A helical minibinder against an aldehyde-activating protein

The target is an aldehyde-activating protein from Alphaproteobacteria, or possibly one domain of it. Its site spans strands, loops and short helical stretches, where exposed aromatic side chains lie among charged ones. All structures and binding effects described here are computed, not measured in a laboratory.

Target sequence: MIDVLKGGCQCGTVRFEVSEPATDLYHCHCSMCRKVHGTVFATYAVCPRSGMRFIQGEDNLSAFKSSPDVTRRFCKTCGCQIAIDVAYQPDDIWFMPGILDDADHPGADQTERHIFVADKLPWLHLDEVLPRTDQA

Starting binder, 94 residues: GLTPLAREILATLQDLYDNVEDLPEAAATVRAIGRKFEAQKERFNDESLSEVLYLAYRLLKKVRSKFGGEGLALVHVIDDVAFPIAYHREAKHQ

The predicted pose of the binder on its target:
């Protein structure tokens, strides 16, 4: 059982709750993820769509359809990436757990790994604690 | 329409979805799908990629539900095969 977690964008306009534990947690090094987030890798948590509820500012979300199957929603005021919808997994929702309050953990510790490390920036140092996959 | 290779892969995934019992054998089958995809990935169209991804993730969820912790290794194998397919789908639209 997980306590309800809360999160939101930098400017405070968009607020949400997560009431179900994540089913997957991973760090993606592919270049598309790096560019869309402006980071050296992107961290995602996946939970059942029914587990995520917007409590404030959902109408302030804008969308970037990065492919026919992937829509990335962000706060149109501050640019914070909030949620990702993936058409071939309609019952799930992606969020970036770095925007949860109070350093809360989304769940799914046992799944945490680095993926697409073939695209890892060569100057980025990572320890060897987590599993890695090159092309997945 | 679906490409011939996609139809073959979908039939294999559907058989696994309907009949999965032997987890190591299923993992080997899923890995073989991954190799077939990587060898011929430029031959897949958008519809084929989406259909393969949909069924692969339905299989993943069935394995998680049916086998719990014993199925986790197969869940990871399915993810390892599906992520490159999803990447290819996304990259085609950059």
């Amino acid at each position: 059982m997980i306590d309800v977690l809360k999160g939101g964008c930098q400017c405070g306009t968009v607020r949400f709750e997560v009431s179900e534990p994540a089913t997957d947690l991973y760090h993606c090094h592919c270049s598309m993820c790096r560019k869309v987030h402006g980071t050296v890798f992107a961290t995602y948590a996946v939970c059942p769509r029914s587990g995520m509820r917007f409590i404030q500012g959902e109408d302030n979300l804008s969308a970037f359809k990065s492919s026919p199957d992937v829509t990335r929603r962000f706060c149109k005021t501050c640019g914070c990436q909030i949620a990702i919808d993936v058409a071939y997994q309609p019952d799930d929702i992606w969020f970036m757990p770095g925007i949860l309050d109070d350093a809360d953990h989304p769940g799914a510790d046992q799944t945490e790994r680095h993926i697409f490390v073939a695209d890892k920036l060569p100057w980025l140092h990572l320890d060897e604690v987590l599993p890695r996959t090159d092309q997945a | 329409g679906l490409t011939p290779l996609a139809r073959e892969i979908l039939a294999t995934l559907q058989d696994l979805y309907d009949n999965v019992e032997d987890l190591p054998e299923a993992a080997a089958t899923v890995r073989a799908i991954g190799r077939k995809f990587e060898a011929q990935k430029e031959r897949f169209n958008d519809e084929s990629l989406s259909e393969v991804l949909y069924l692969a993730y339905r299989l993943l969820k069935k394995v998680r539900s049916k086998f719990g912790g014993e199925g986790l290794a197969l869940v990871h194998v399915i993810d390892d095969v599906a992520f490159p397919i999803a990447y290819h789908r996304e990259a085609k639209h950059q």

The binder presents its third and fourth helices. Helix 3 rests L53, Y54 and Y57 against the target loop that begins at Y88. Helix 4 lays F83 and Y87 on a hydrophobic patch that includes target Y26, M32, I115 and F116, then reaches toward target residues 66 to 72. Each mutant is compared with its parent, the best design up to that point.

Incorporating S65A and A82R is predicted to boost affinity. Position 65, in helix 3, makes no steady contact with the target as either residue. In helix 4, arginine spans a gap that alanine cannot and hydrogen bonds to target Q89. That bond is a plausible source of the gain, though alanine also favors helices and the two effects are not separated. This mutant becomes the parent.

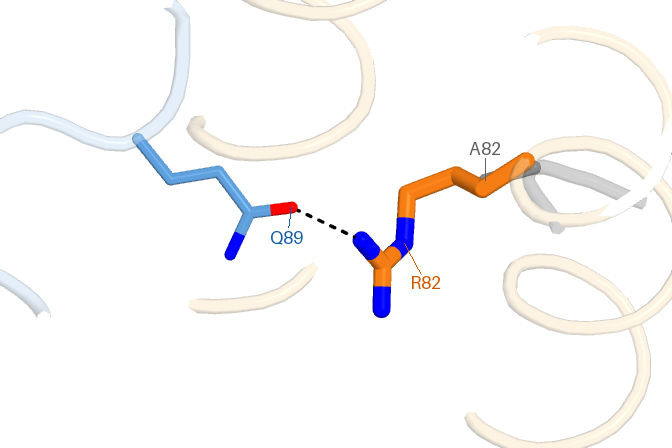
A82R and target Q89, with the old side chain in gray, the new one in orange and target residues in blue. Only one of the repeated predictions is pictured each time, with dashes for its possible hydrogen bonds; a bond that most other predictions lack is treated as absent in the text.

As for Y57Q with R82S, the binder ends up binding far worse in the model. The parent's Y57 packs against target Q89 and D92, and its R82 hydrogen bonds to Q89. The mutant cannot be placed on the target with confidence, so its contacts are unknown. Losing a broad ring and a long hydrogen bond donor together may leave that loop poorly held. The parent is kept.

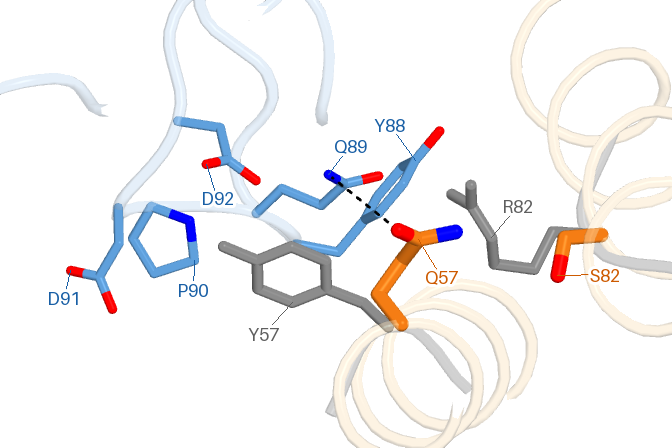
Y57Q and R82S beside the target segment from Y88 to D92.

Introducing Y54T and H93P is expected to lower binding sharply. Y54 in helix 3 covers target Y88 and P90, whereas threonine only grazes Y88. H93, at the end of helix 4, lies against target S67 and P68, and proline, which tends to disrupt helices, keeps neither contact. Either loss could be responsible, and both mutations are dropped.

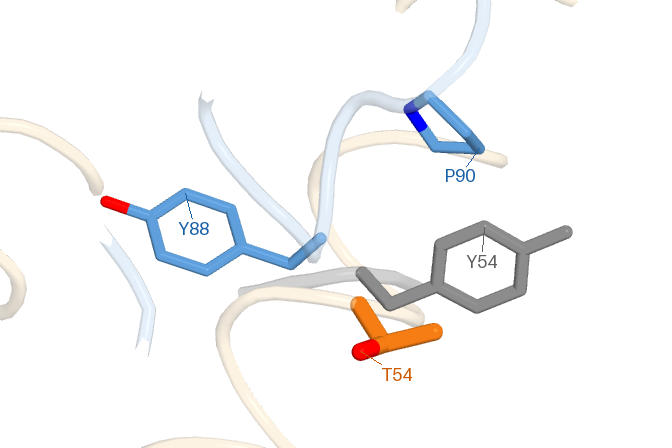
Y54T with target Y88 and P90.

If L60K were made, predicted binding would improve. Leucine at this helix 3 position has no lasting contact with the target. Lysine forms a salt bridge with target D24 and a hydrogen bond to target Y26, and binder R64, a turn away, now engages D24 and the backbone of target T23. Because the binder's own D79 lies close to D24, a positive charge probably also eases their repulsion. Although R82 gives up its bond to target Q89, L60K is carried forward.

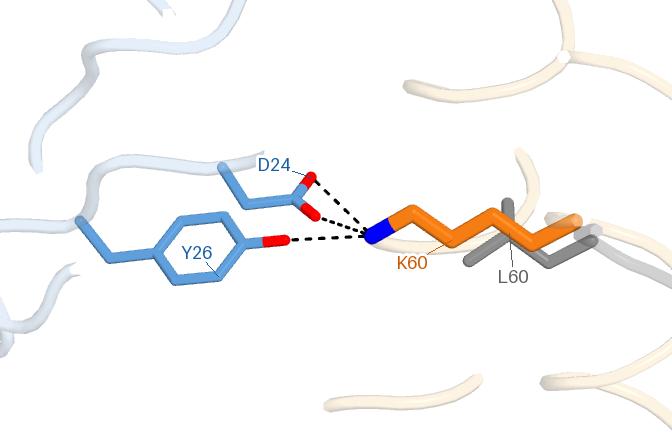
L60K with target D24 and Y26.

Incorporating D79I is predicted to reduce affinity greatly. Despite its proximity to the like-charged target D24, D79 in helix 4 hydrogen bonds to target Y26. Isoleucine makes only glancing contact with target D24 and R113, and binder K60 loses its links to both D24 and Y26. The aspartate appears to belong to a polar network worth more than the repulsion costs, and it stays.

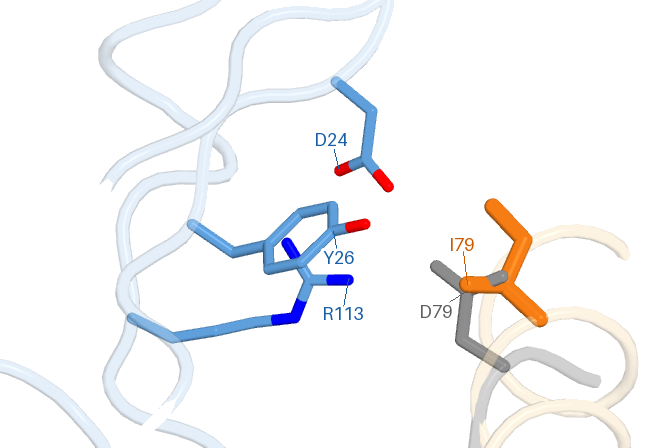
D79I with target D24, Y26 and R113.

As for E90D, the modelled binder ends up binding about as well as before. Late in helix 4, E90 packs against target M32 and hydrogen bonds to target S66 and S67. The shorter aspartate lets go of S66 but retains the charge, the M32 contact and the bond to S67, which seems to be enough. With nothing gained, the parent stands.

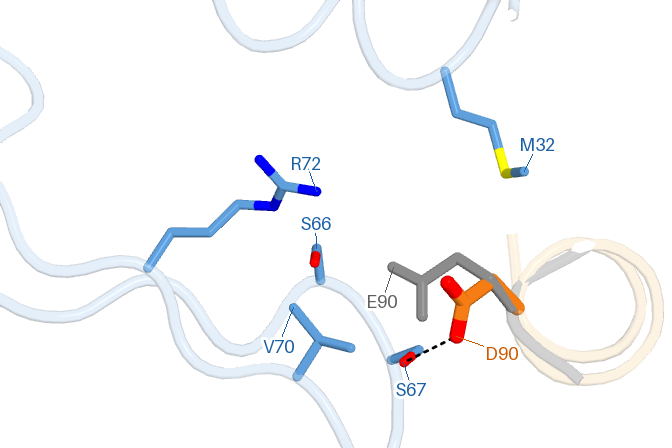
E90D with target M32, S66, S67, V70 and R72.

Introducing R82M and E90H is expected to leave binding essentially intact. R82, which in this parent hydrogen bonds to target Y26, gives way to a methionine that packs on target Y88. Histidine at 90 touches target M32 and S67 without the glutamate's hydrogen bonds. Binder Y57 and A86 also settle against Y88, so added packing may offset the lost polar contacts. The pair is not adopted.

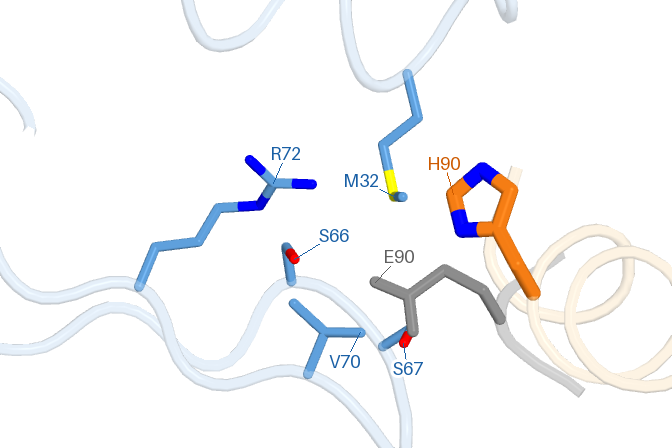
E90H with target M32, S66, S67, V70 and R72.

If D80F were made, predicted binding would be severely compromised. D80 in helix 4 forms a salt bridge with target R113 and a hydrogen bond to target T133. Phenylalanine packs on target T133 and A136 but cannot pair with the arginine, and binder K60, D79 and R82 all lose their bonds to target Y26. Extra nonpolar surface looks like a poor exchange for this charge pair, so D80 remains.

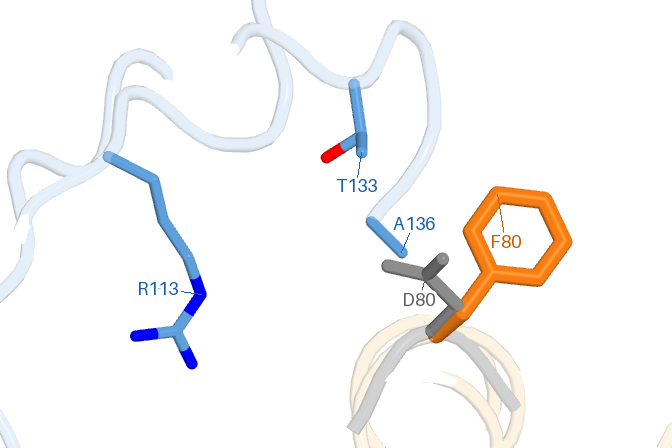
D80F with target R113, T133 and A136.

Incorporating K61L is predicted to reduce affinity substantially. The lysine extends from helix 3 to a salt bridge with target D92, while leucine finds no stable partner. Binder Y54 and Y57 also come away from target P90, and Y57 loses a hydrogen bond to the backbone of target D91. The lysine, which is retained, may help hold this acidic loop against the tyrosines.

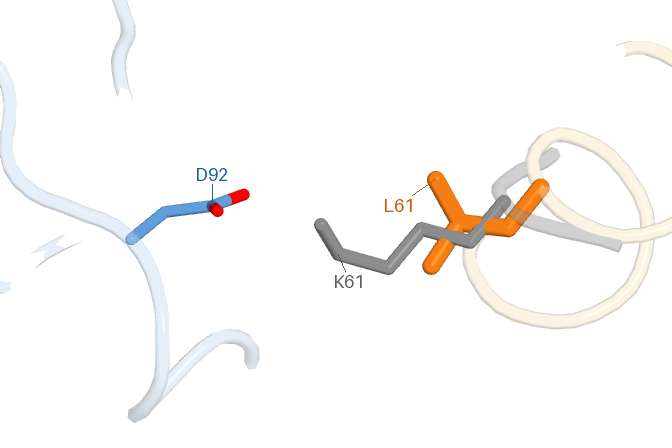
K61L with target D92.

As for R89F, the binder ends up binding better, according to the prediction. R89 in helix 4 packs on target P68 and forms a salt bridge with target D69. Phenylalanine sacrifices the bridge but lies against P68, D69 and also target Y88, contacting two loops at once. Proline and tyrosine are good partners for an aromatic ring, and that packing probably outweighs the charge pair. Binder R82 returns to target Q89, and this mutant is the new parent.

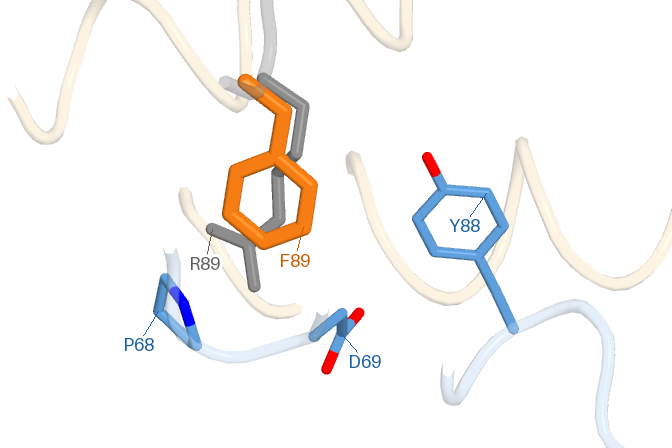
R89F with target P68, D69 and Y88.

Introducing L53F is expected to lower binding steeply. Both leucine and phenylalanine pack from helix 3 onto target Y88, so the direct contact does not explain the result. Farther off, binder K60 parts from target D24 and Y26, and binder Y57 from target D92. The larger ring may be shifting the way the helix sits. Leucine is kept.

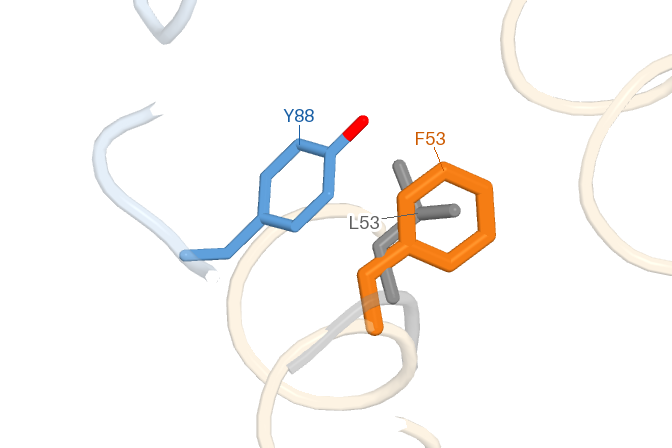
L53F with target Y88.

If A86D were made, modelled binding would be weakened. Alanine in helix 4 scarcely reaches target Y88, whereas aspartate packs against it and accepts a hydrogen bond. However, binder K60 and D79 both lose their bonds to target Y26. Placing a carboxylate in this ring-lined space may also cost more in shed water than the new bond repays. The mutation is set aside.

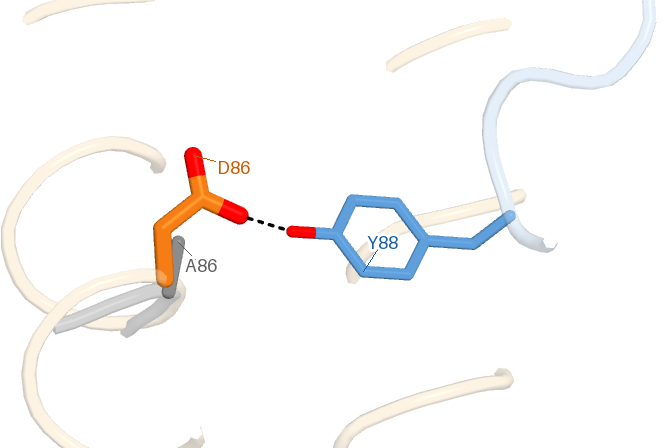
A86D with target Y88.

Incorporating H76Y and Y87V, both in helix 4, is predicted to reduce affinity heavily. H76 only brushes the target, while tyrosine packs on target T111 and R113 and hydrogen bonds to the backbone of target Q110. Y87 covers target C30, M32 and F116, and the smaller valine no longer reaches C30. Target R113 also switches from binder D80 to D79, and the bonds from binder K60 and D79 to target Y26 disappear. Thinner hydrophobic packing and a rearranged polar network are both candidate causes, and neither mutation is kept.

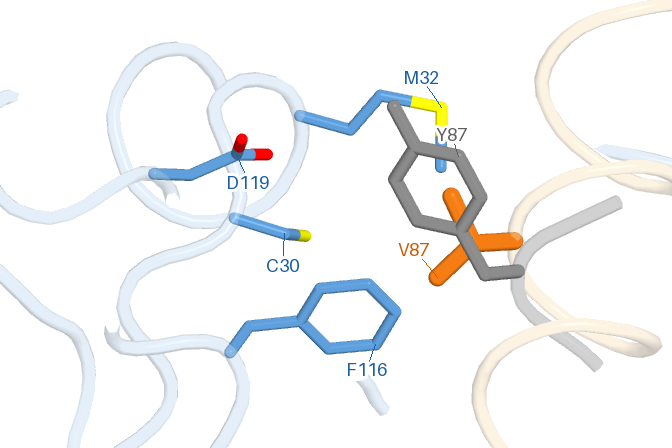
Y87V with target C30, M32, F116 and D119.

As for E90K with Q94Y, the binder is computed to bind far worse. Lysine at 90 still touches target M32 and S67 but loses the serine hydrogen bonds and the contact with target V70. The terminal residue 94 packs on M32 as either glutamine or tyrosine, and binder F89 slips off target Y88. Since the mutant containing H90 tolerates losing those hydrogen bonds, a positive charge near target R72 is a likelier problem, though Q94Y may contribute. The parent is unchanged.

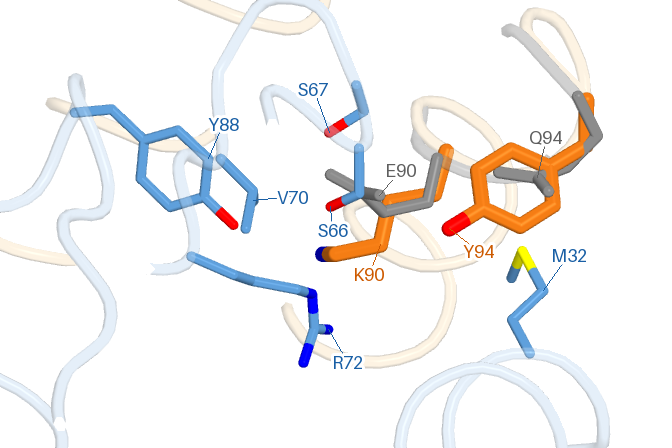
E90K and Q94Y with target M32, S66, S67, V70, R72 and Y88.

Introducing L53A is expected to lower binding drastically. Alanine still touches target Y88, but with much less surface than leucine offers. Binder Y57 loses its hold on target P90 and the D91 backbone, and binder K60 its bond to target Y26. Taken with L53F, this suggests that the position needs a side chain of just the right size, and L53 stays.

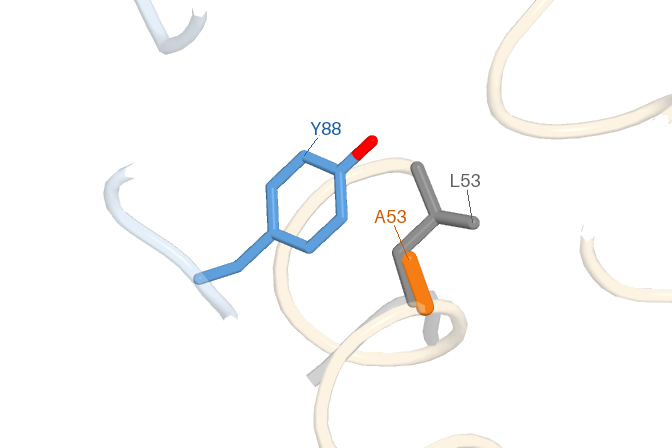
L53A with target Y88.

If R64V were made, predicted binding would be compromised. The arginine reaches from helix 3 to form a salt bridge with target D24 and a hydrogen bond to the backbone of target T23. Short, uncharged valine does neither, and binder Y57 and K60 lose contacts as well. R64 seems to reinforce K60 at this acidic spot and is retained.

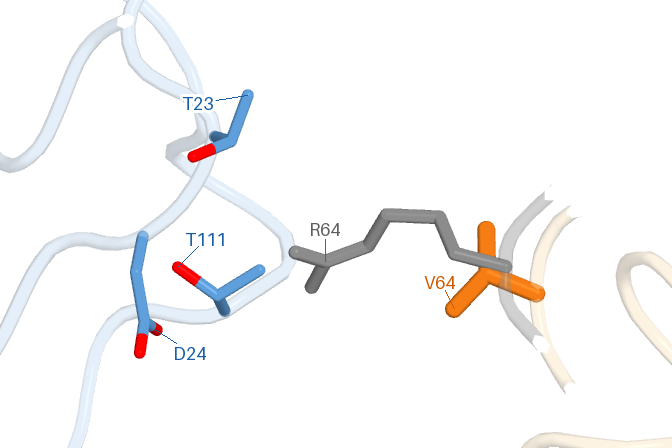
R64V with target T23, D24 and T111.

Incorporating L53K is predicted to reduce affinity severely. Where the parent has leucine packed against target Y88, the mutant yields no reliable bound arrangement to inspect. A charged group is presumably ill suited to this close nonpolar contact, and the mutation is discarded.

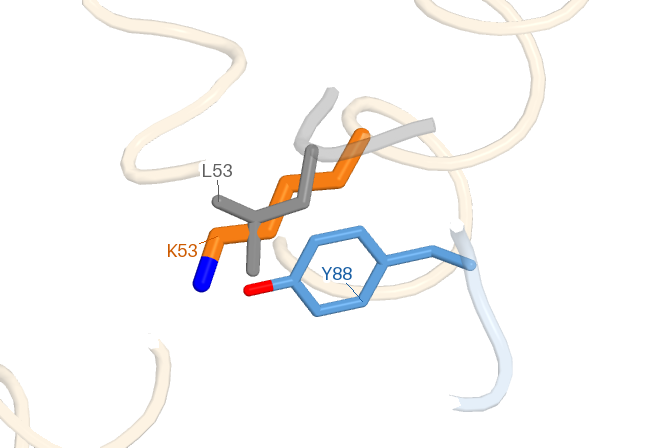
L53K with target Y88.

As for L53A with F89L, the modelled binder ends up binding far worse. Both smaller residues still touch target Y88, but L89 lacks the phenylalanine's contacts with target P68 and D69, and binder S50 loses its hydrogen bond to D69. L53A alone already causes a large predicted loss, so the cost of F89L cannot be judged. Neither is carried forward.

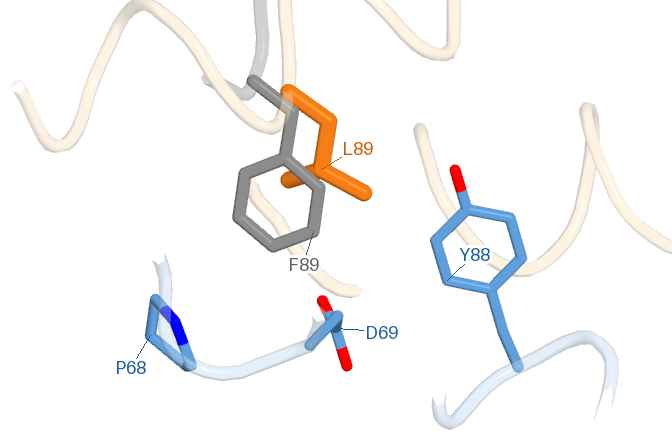
F89L with target P68, D69 and Y88.

The best design overall carries L60K, S65A, A82R and R89F. It is predicted to bind far better than the starting binder, and its interface is modelled with confidence.

Final sequence: GLTPLAREILATLQDLYDNVEDLPEAAATVRAIGRKFEAQKERFNDESLSEVLYLAYRLKKKVRAKFGGEGLALVHVIDDVRFPIAYHFEAKHQ

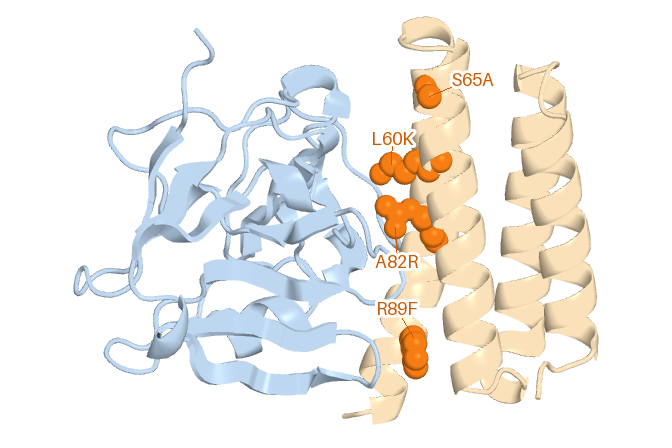
The whole final complex, with the target in pale blue, the binder in pale orange and the side chains that differ from the start as orange spheres.

For this target, the predictions favor well-fitted nonpolar packing around its Y88. Binder position 53 calls for leucine, with larger, smaller and charged replacements all faring much worse, and position 89 does better with an aromatic ring that also reaches target P68 and D69. Binder Y54 and Y57 cover the target's Y88 loop, while F83 and Y87 cover the patch around its F116. These rings are best preserved, although the tyrosines are changed only in double mutants and F83 is untested.

Beside the packing, the predictions favor matched charges: long, positive side chains at binder positions 60 and 64 for target D24, lysine at 61 for target D91 or D92, and aspartates at 79 and 80 for target Y26 and R113. Positions 82 and 90 appear more forgiving, with methionine and histidine tolerated together and aspartate tolerated at 90. The changes to avoid are nonpolar replacements at 61, 64, 79 and 80, an acid at 86 and, less certainly, a positive charge at 90 or proline at 93. Many mutants with weaker predicted binding lose hydrogen bonds to target Y26, some while gaining contacts elsewhere, so a new contact is best weighed against what it disturbs.